The starting design is a 122-residue nanobody (VHH) set against a YcfA family protein from Cyanobacteriota.

Target sequence: MPRKIREFKAEIAREGFVYLPKRGKGSHERWQHPLIKKTLTISGKDGDDVPFYLEKQLTKLLIELQQLRENQE

Starting nanobody: QVQLVESGGGLVQAGGSLRLSCAASGLTSHIRISGWFRQAPGKEREFVAAISRGGLTNYADSVKGRFTISRDNSKNTQYLQMNSLKPEDTAVYYCAAFVVYTDPSYPPQWYWGQGTQVTVSS

Co-folded model of the target and the binder:
Amino acid sequence: MPRKIREFKAEIAREGFVYLPKRGKGSHERWQHPLIKKTLTISGKDGDDVPFYLEKQLTKLLIELQQLRENQE
Amino acid sequence: QVQLVESGGGLVQAGGSLRLSCAASGLTSHIRISGWFRQAPGKEREFVAAISRGGLTNYADSVKGRFTISRDNSKNTQYLQMNSLKPEDTAVYYCAAFVVYTDPSYPPQWYWGQGTQVTVSS
Repeated sequence: MPRKIREFKAEIAREGFVYLPKRGKGSHERWQHPLIKKTLTISGKDGDDVPFYLEKQLTKLLIELQQLRENQE
Repeated sequence: QVQLVESGGGLVQAGGSLRLSCAASGLTSHIRISGWFRQAPGKEREFVAAISRGGLTNYADSVKGRFTISRDNSKNTQYLQMNSLKPEDTAVYYCAAFVVYTDPSYPPQWYWGQGTQVTVSS
């Protein structure tokens, strides 16, 4: 059951991703986590379903973040 | 509730150095990530450097090898040492902290300082 883009953005904000607004065309949002080099690019409106590829990307990044947290302790 | 205050900005010639400081107050024991961002006139705010609680660092490619982030937990202060400064480093530099609370009624969030101006003349 896909969640909405709004809910996806709320989760990544809680994980420490920072929204990086760009001048110009506005439907694509770039989000970066300061501890990793990869960014998430989110297209679509807040009410749209999150596409499966974006959920897979987030899962991969959360695993990377968990490994960083374990190395800190 | 964390408050961040930057200092150490100023005018410097290209090739010079500056050290920025960011003093944190409030619930500072809950800071998980300390960072620096910058924004030049007419440009987007961009990532500069970050350090995790455990000391893992990350840098923007444009500053790697020239800038160093560090933290002194006994003073609740983070630093950005900026060497080999270039005119394109001219920006307002913002200190940032990502705080994770133990109380679930307070969501994790970033706190930001007011910014300190760095101007690099050619």

Every structure and binding change described here is a computational prediction, not an observation. Residues are numbered sequentially along each chain, without an antibody numbering scheme.

The nanobody sits mainly on target loops. Its I33, F47, A50, S52 and N58 gather around target P34 and L35, while its L56 touches target L68 on a helix. In CDR3, F98, P108 and W110 cover target R14 to V18, a stretch where framework residues F37 and W112 also reach V18.

All swaps are in the binder. Each mutant is compared with the parent sequence, the best design so far, and its swaps carry forward only where stated.

## Mutant 1: A50I+P108E

Does A50I+P108E make the binder less sticky toward the target?

Prediction: Yes, far less sticky.

In the parent, A50 in CDR2 rests against target P34, and P108 in CDR3 against target R14. The mutant has no reliable binding pose. Isoleucine may crowd P34, or glutamate may unsettle CDR3 by replacing a rigid proline, but the two effects cannot be separated.

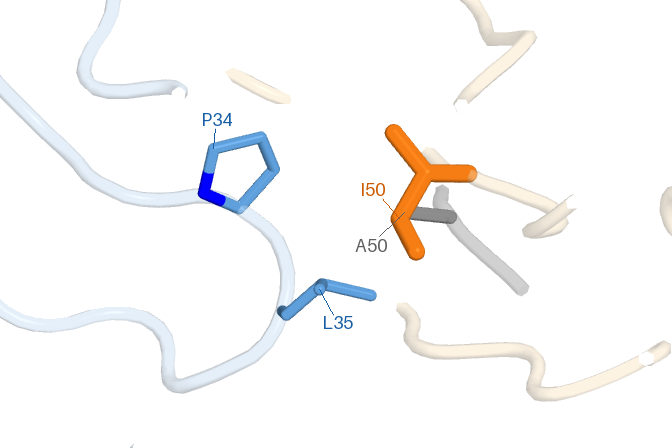
A50I beside target P34 and L35, with the old side chain gray, the new one orange and target residues blue. In every panel, a dashed line is a polar contact in that particular model; a bond that most other predictions lack is treated as absent in the text.

## Mutant 2: Y106L

Which binds more tightly, Y106L or the parent sequence?

Prediction: Neither; they look equivalent.

This CDR3 position makes no lasting target contact as tyrosine or leucine, so the aromatic ring seems dispensable. A salt bridge appears between binder E44 and target R30, without a net benefit.

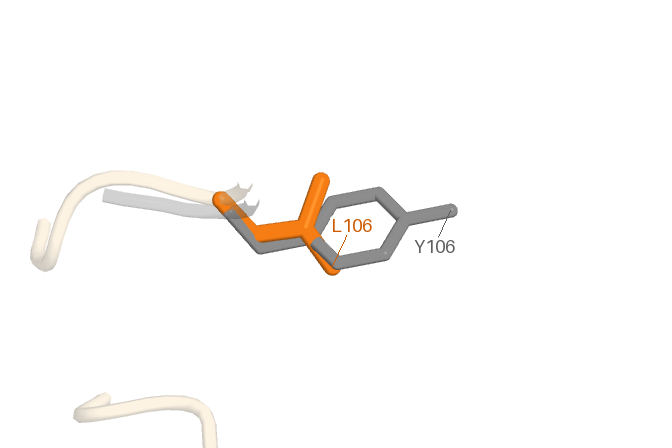
Y106L, with no target residue near enough to draw.

## Mutant 3: W110E

Does W110E improve binding to the target?

Prediction: No, it is a large regression.

W110 in CDR3 lies against target G16, V18 and P34 and hydrogen-bonds to the G16 backbone. With glutamate, the model finds no convincing pose. A small, charged side chain probably cannot replace the broad ring over this largely nonpolar patch.

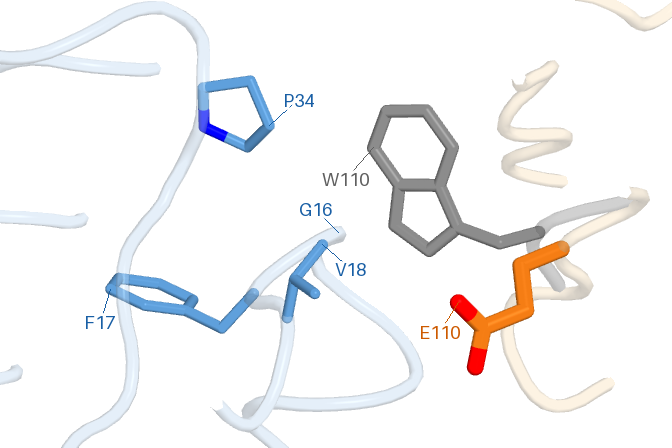
W110E laid onto the parent's pose, with target G16, F17, V18 and P34.

## Mutant 4: L56A

Say we put L56A into the binder. Gain, loss or no real change?

Prediction: Loss.

L56 in CDR2 makes a hydrophobic contact with target L68. Alanine loses it and only grazes target L35 and Q72, which suggests that this position needs enough length to reach the helix.

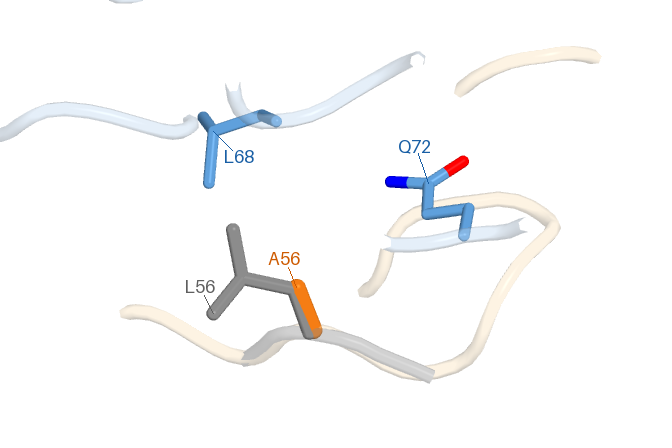
L56A with target L68 and Q72.

## Mutant 5: R32K

How does predicted affinity change with R32K?

Prediction: It rises.

Neither arginine nor lysine at this CDR1 position touches the target consistently, and both are positively charged. The contacts do not explain the gain. R32K joins the parent sequence.

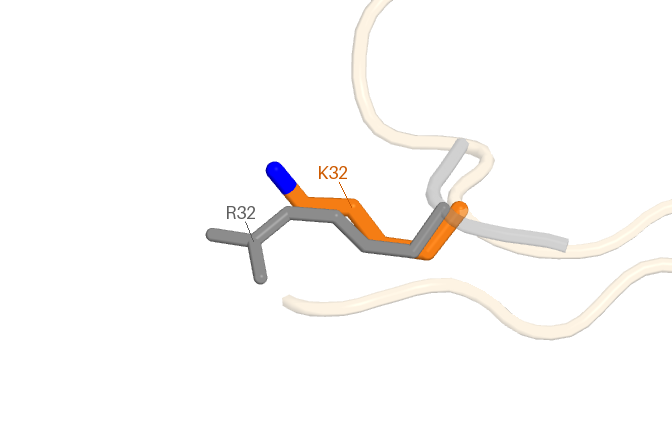
R32K, with no target residue close enough to show.

## Mutant 6: S29G

With S29G, does the binder become less sticky?

Prediction: No, it becomes stickier.

Position 29 in CDR1 has no stable target contact before or after. Elsewhere, binder P108 loosens from target R14, and binder K32 comes near the like-charged target R69, neither an obvious help. Glycine may let the loop settle differently, though that is conjecture. S29G is carried forward alongside R32K.

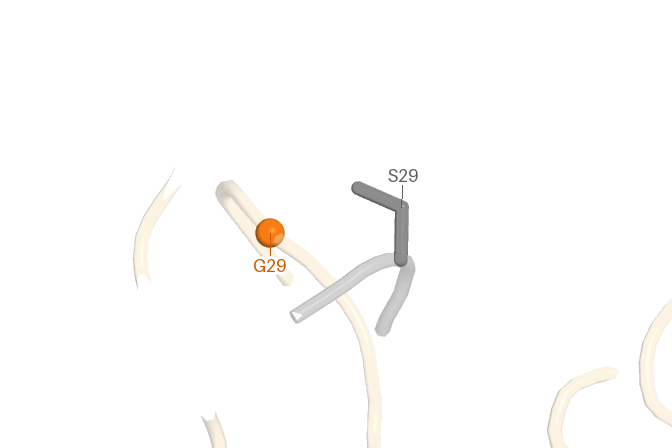
S29G, with the old binder laid onto the new pose and no target residue near enough to draw.

## Mutant 7: I51P

Compare I51P with the parent sequence: which binds more tightly?

Prediction: The parent, by a wide margin.

I51 in CDR2 only brushes target L35, yet the proline mutant has no dependable pose. Proline restricts the backbone and lacks an amide hydrogen, so it may distort the strand carrying binder A50 and S52, both of which contact the target.

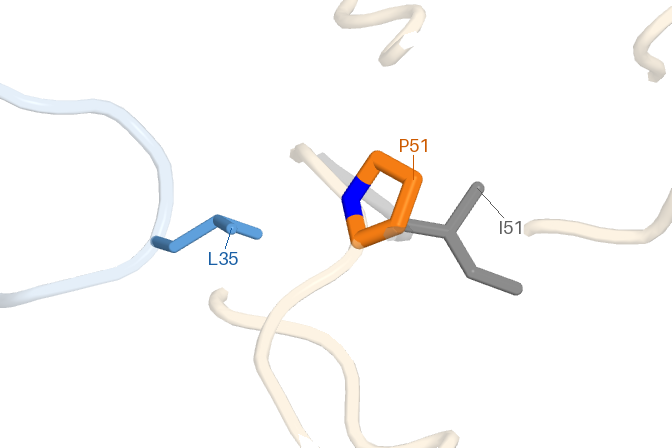
I51P laid onto the parent's pose, with target L35.

## Mutant 8: A50T

Is A50T an improvement in binding?

Prediction: No, it is much worse.

The A50 methyl group sits against target P34, and threonine leaves the complex without a credible pose. Like the isoleucine in mutant 1, threonine branches close to the backbone. This single swap suggests there is little room for such a branch against P34.

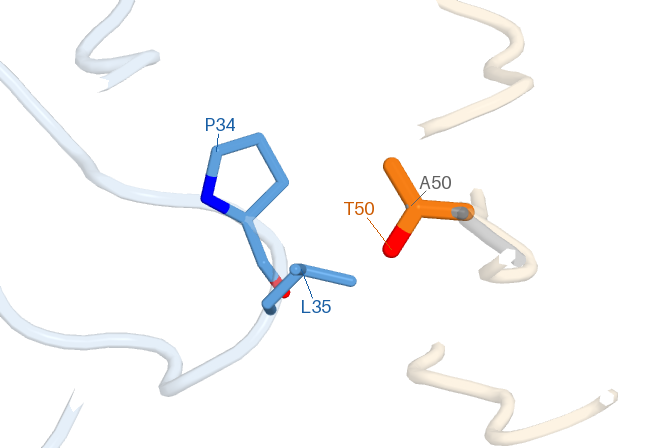
A50T with target P34 and L35.

## Mutant 9: L56K

Suppose we introduce L56K. Gain, loss or no real change?

Prediction: No real change.

Lysine keeps the contact with target L68, presumably through its hydrocarbon stem. The hydrogen bond from binder S52 to target Q72 disappears at no evident cost. Taken with L56A, this suggests that reach matters more here than having leucine itself.

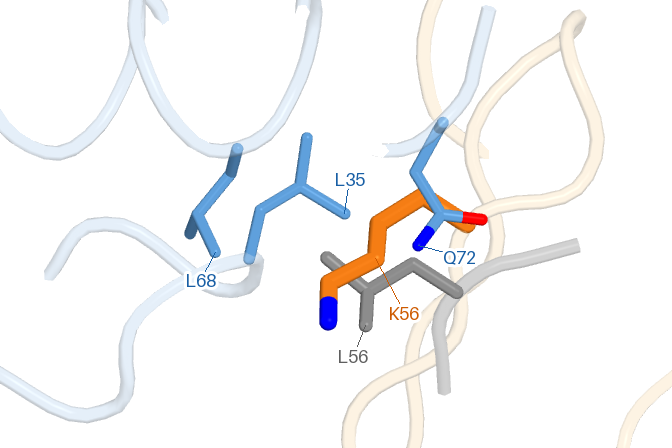
L56K with target L35, L68 and Q72.

## Mutant 10: Y59H

What does Y59H do to predicted affinity?

Prediction: It holds steady.

Y59 in CDR2 hardly touches target K37, whereas H59 hydrogen-bonds to it through its own backbone. An exposed hydrogen bond often just replaces one with water, which may be why this one adds nothing.

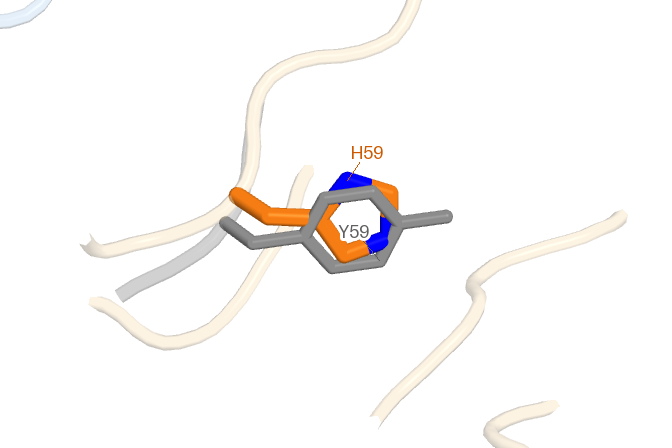
Y59H, with no target residue close enough to draw.

## Mutant 11: I33K

Does I33K leave the binder less sticky?

Prediction: Yes, much less.

I33 in CDR1 nestles against target L35, and with lysine no trustworthy pose emerges. The likely problem is a charge that must shed water to sit beside a hydrophobic side chain.

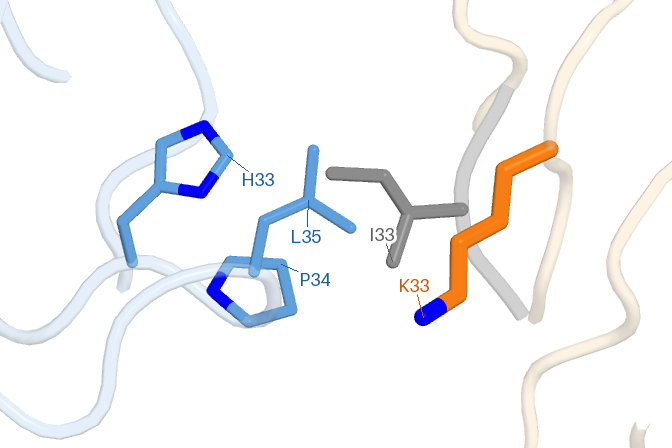
I33K with target H33, P34 and L35.

## Mutant 12: I33L

Which holds the target more tightly, I33L or the parent sequence?

Prediction: Neither; they are about level.

Leucine preserves the contact with target L35. It matches isoleucine in size and nonpolar character, so this position appears to accept a different branching pattern more readily than a charge.

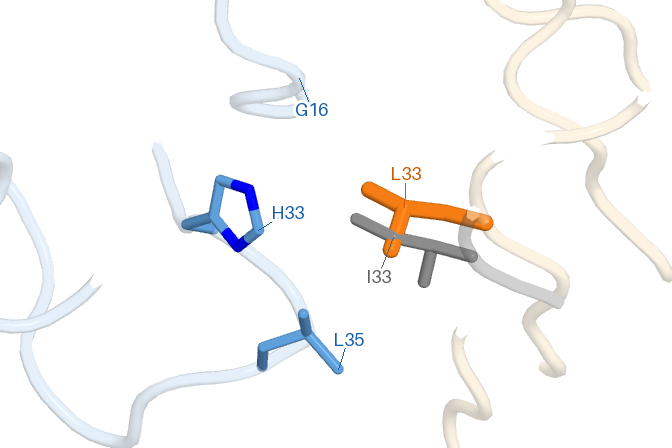
I33L with target G16, H33 and L35.

## Mutant 13: F98I

Does F98I represent an improvement in binding?

Prediction: No, a major regression.

F98 in CDR3 spreads over target R14, E15 and G16. Isoleucine is also hydrophobic, but yields no well-defined pose. A flat ring probably suits this stretch, where glycine leaves the target backbone exposed, better than a shorter, branched side chain does.

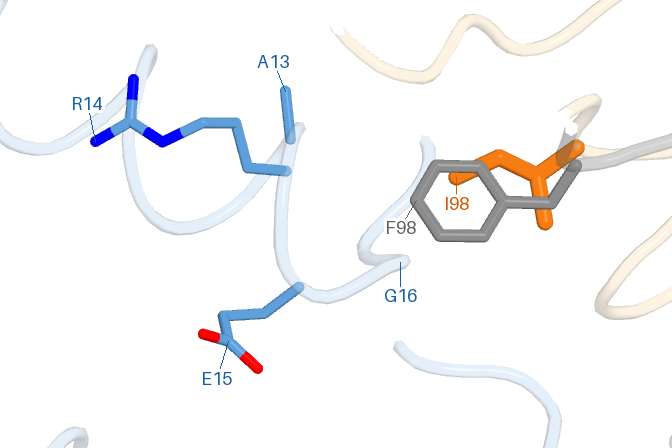
F98I with target A13, R14, E15 and G16.

## Mutant 14: N58L

Say we make N58L. Gain, loss or no real change?

Prediction: A large loss.

N58 in CDR2 hydrogen-bonds to the backbone of target P34 and leans on target L35. With leucine, the model cannot place the binder confidently. Leucine is similar in size but has no side-chain hydrogen-bond donor, so it may leave the P34 carbonyl without a partner.

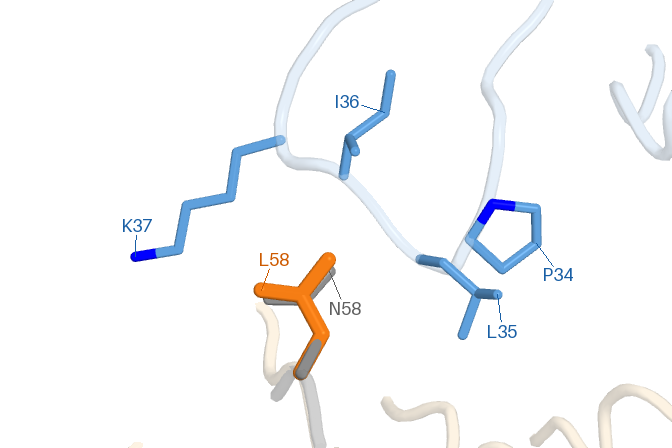
N58L with target P34, L35, I36 and K37.

## Mutant 15: G54N

How does predicted affinity respond to G54N?

Prediction: It stays about the same.

In the current parent, G54 in CDR2 only skims target Q72, and asparagine makes no persistent contact. Binder S52 again loses its hydrogen bond to Q72, as with L56K, so that bond seems to contribute little.

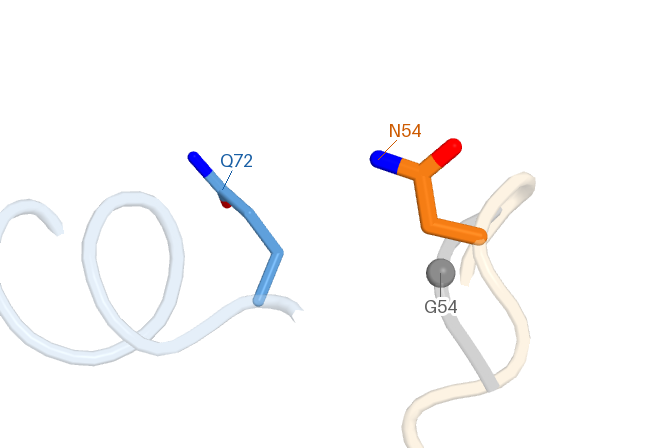
G54N with target Q72.

## Mutant 16: F98G+P108Y

With F98G+P108Y, is the binder less sticky?

Prediction: Yes, by a lot.

Glycine gives up the contacts of F98 with target R14, E15 and G16. Nearby in CDR3, tyrosine lies against target A13, R14 and G16, where P108 only grazed the first two.

The rest of the interface shifts too. Binder R45 meets target P21 and binder W110 hydrogen-bonds to the target F17 backbone, while binder E44 and P107 lose target K22 and R14, respectively. Given F98I, the missing phenylalanine is a plausible cause, though P108Y is not tested alone.

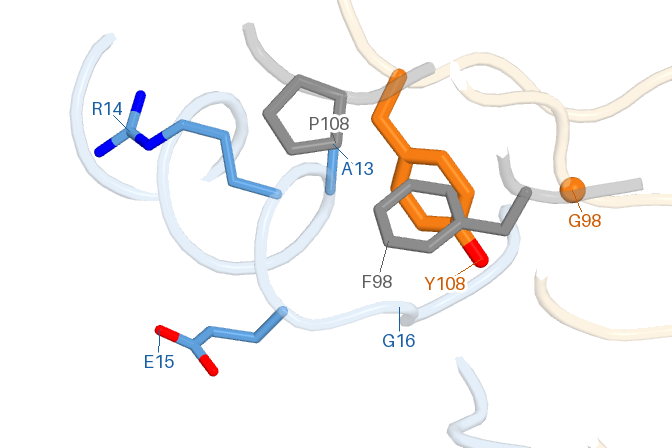
F98G+P108Y with target A13, R14, E15 and G16.

## Mutant 17: H30R+K32R

Compare H30R+K32R with the parent sequence: which binds more tightly?

Prediction: Neither; they look alike.

In CDR1, position 30 stays clear of the target, and position 32 stays near the like-charged target R69. Binder P108 regains its contact with target R14. Undoing R32K has no apparent cost here, so either H30R offsets it or the benefit of lysine depends on its surroundings.

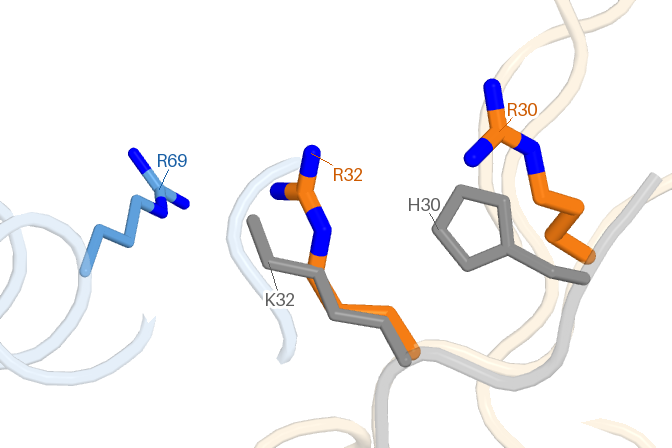
H30R+K32R with target R69.

## Mutant 18: N58R+T102S

Does N58R+T102S improve binding?

Prediction: Yes, it is an improvement.

In CDR2, arginine keeps the hydrogen bond that N58 makes to the target P34 backbone, adds one to the I36 backbone, and lies along P34, L35 and I36. Position 102 in CDR3 has no regular target contact as threonine or serine. Binder P108 also settles back onto target R14.

Arginine's length and multiple donors make it the likelier source of the gain, consistent with the loss on N58L, but neither swap is tested alone. Both are kept.

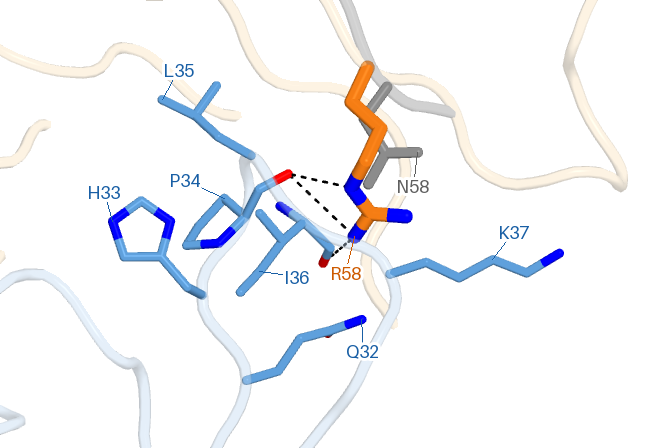
N58R with target Q32, H33, P34, L35, I36 and K37.

## The final design

The best design overall is S29G+R32K+N58R+T102S, predicted to bind far better than the start. Confidence in its modelled interface is moderate.

Final nanobody: QVQLVESGGGLVQAGGSLRLSCAASGLTGHIKISGWFRQAPGKEREFVAAISRGGLTRYADSVKGRFTISRDNSKNTQYLQMNSLKPEDTAVYYCAAFVVYSDPSYPPQWYWGQGTQVTVSS

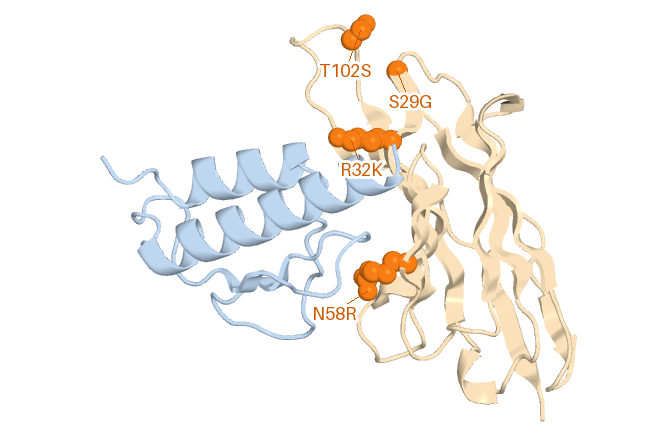
The final complex, with the target pale blue, the binder pale orange and side chains that differ from the start as orange spheres.

## What this target wants from a binder

The predictions favor a close fit on two target patches. Around target P34 to I36, they favor a small alanine at binder position 50, a nonpolar isoleucine or leucine at 33, and a hydrogen-bond donor at 58, where the best design has arginine. Over target R14 to V18, they favor broad aromatic rings at binder F98 and W110. Beside these patches, binder position 56 does best with a side chain long enough to reach target L68.

Framework residues F37, F47 and W112 add contacts with target V18 and P34, but their importance is untested. In CDR1, the model favors G29 and, less consistently, K32, for reasons the contacts do not reveal. The swaps tried at binder positions 54, 59 and 106 make little predicted difference.

The predictions argue against a branched side chain at binder position 50, proline at 51, a charge at 33 or 110, alanine at 56, a purely nonpolar side chain at 58, and removal of the ring at 98.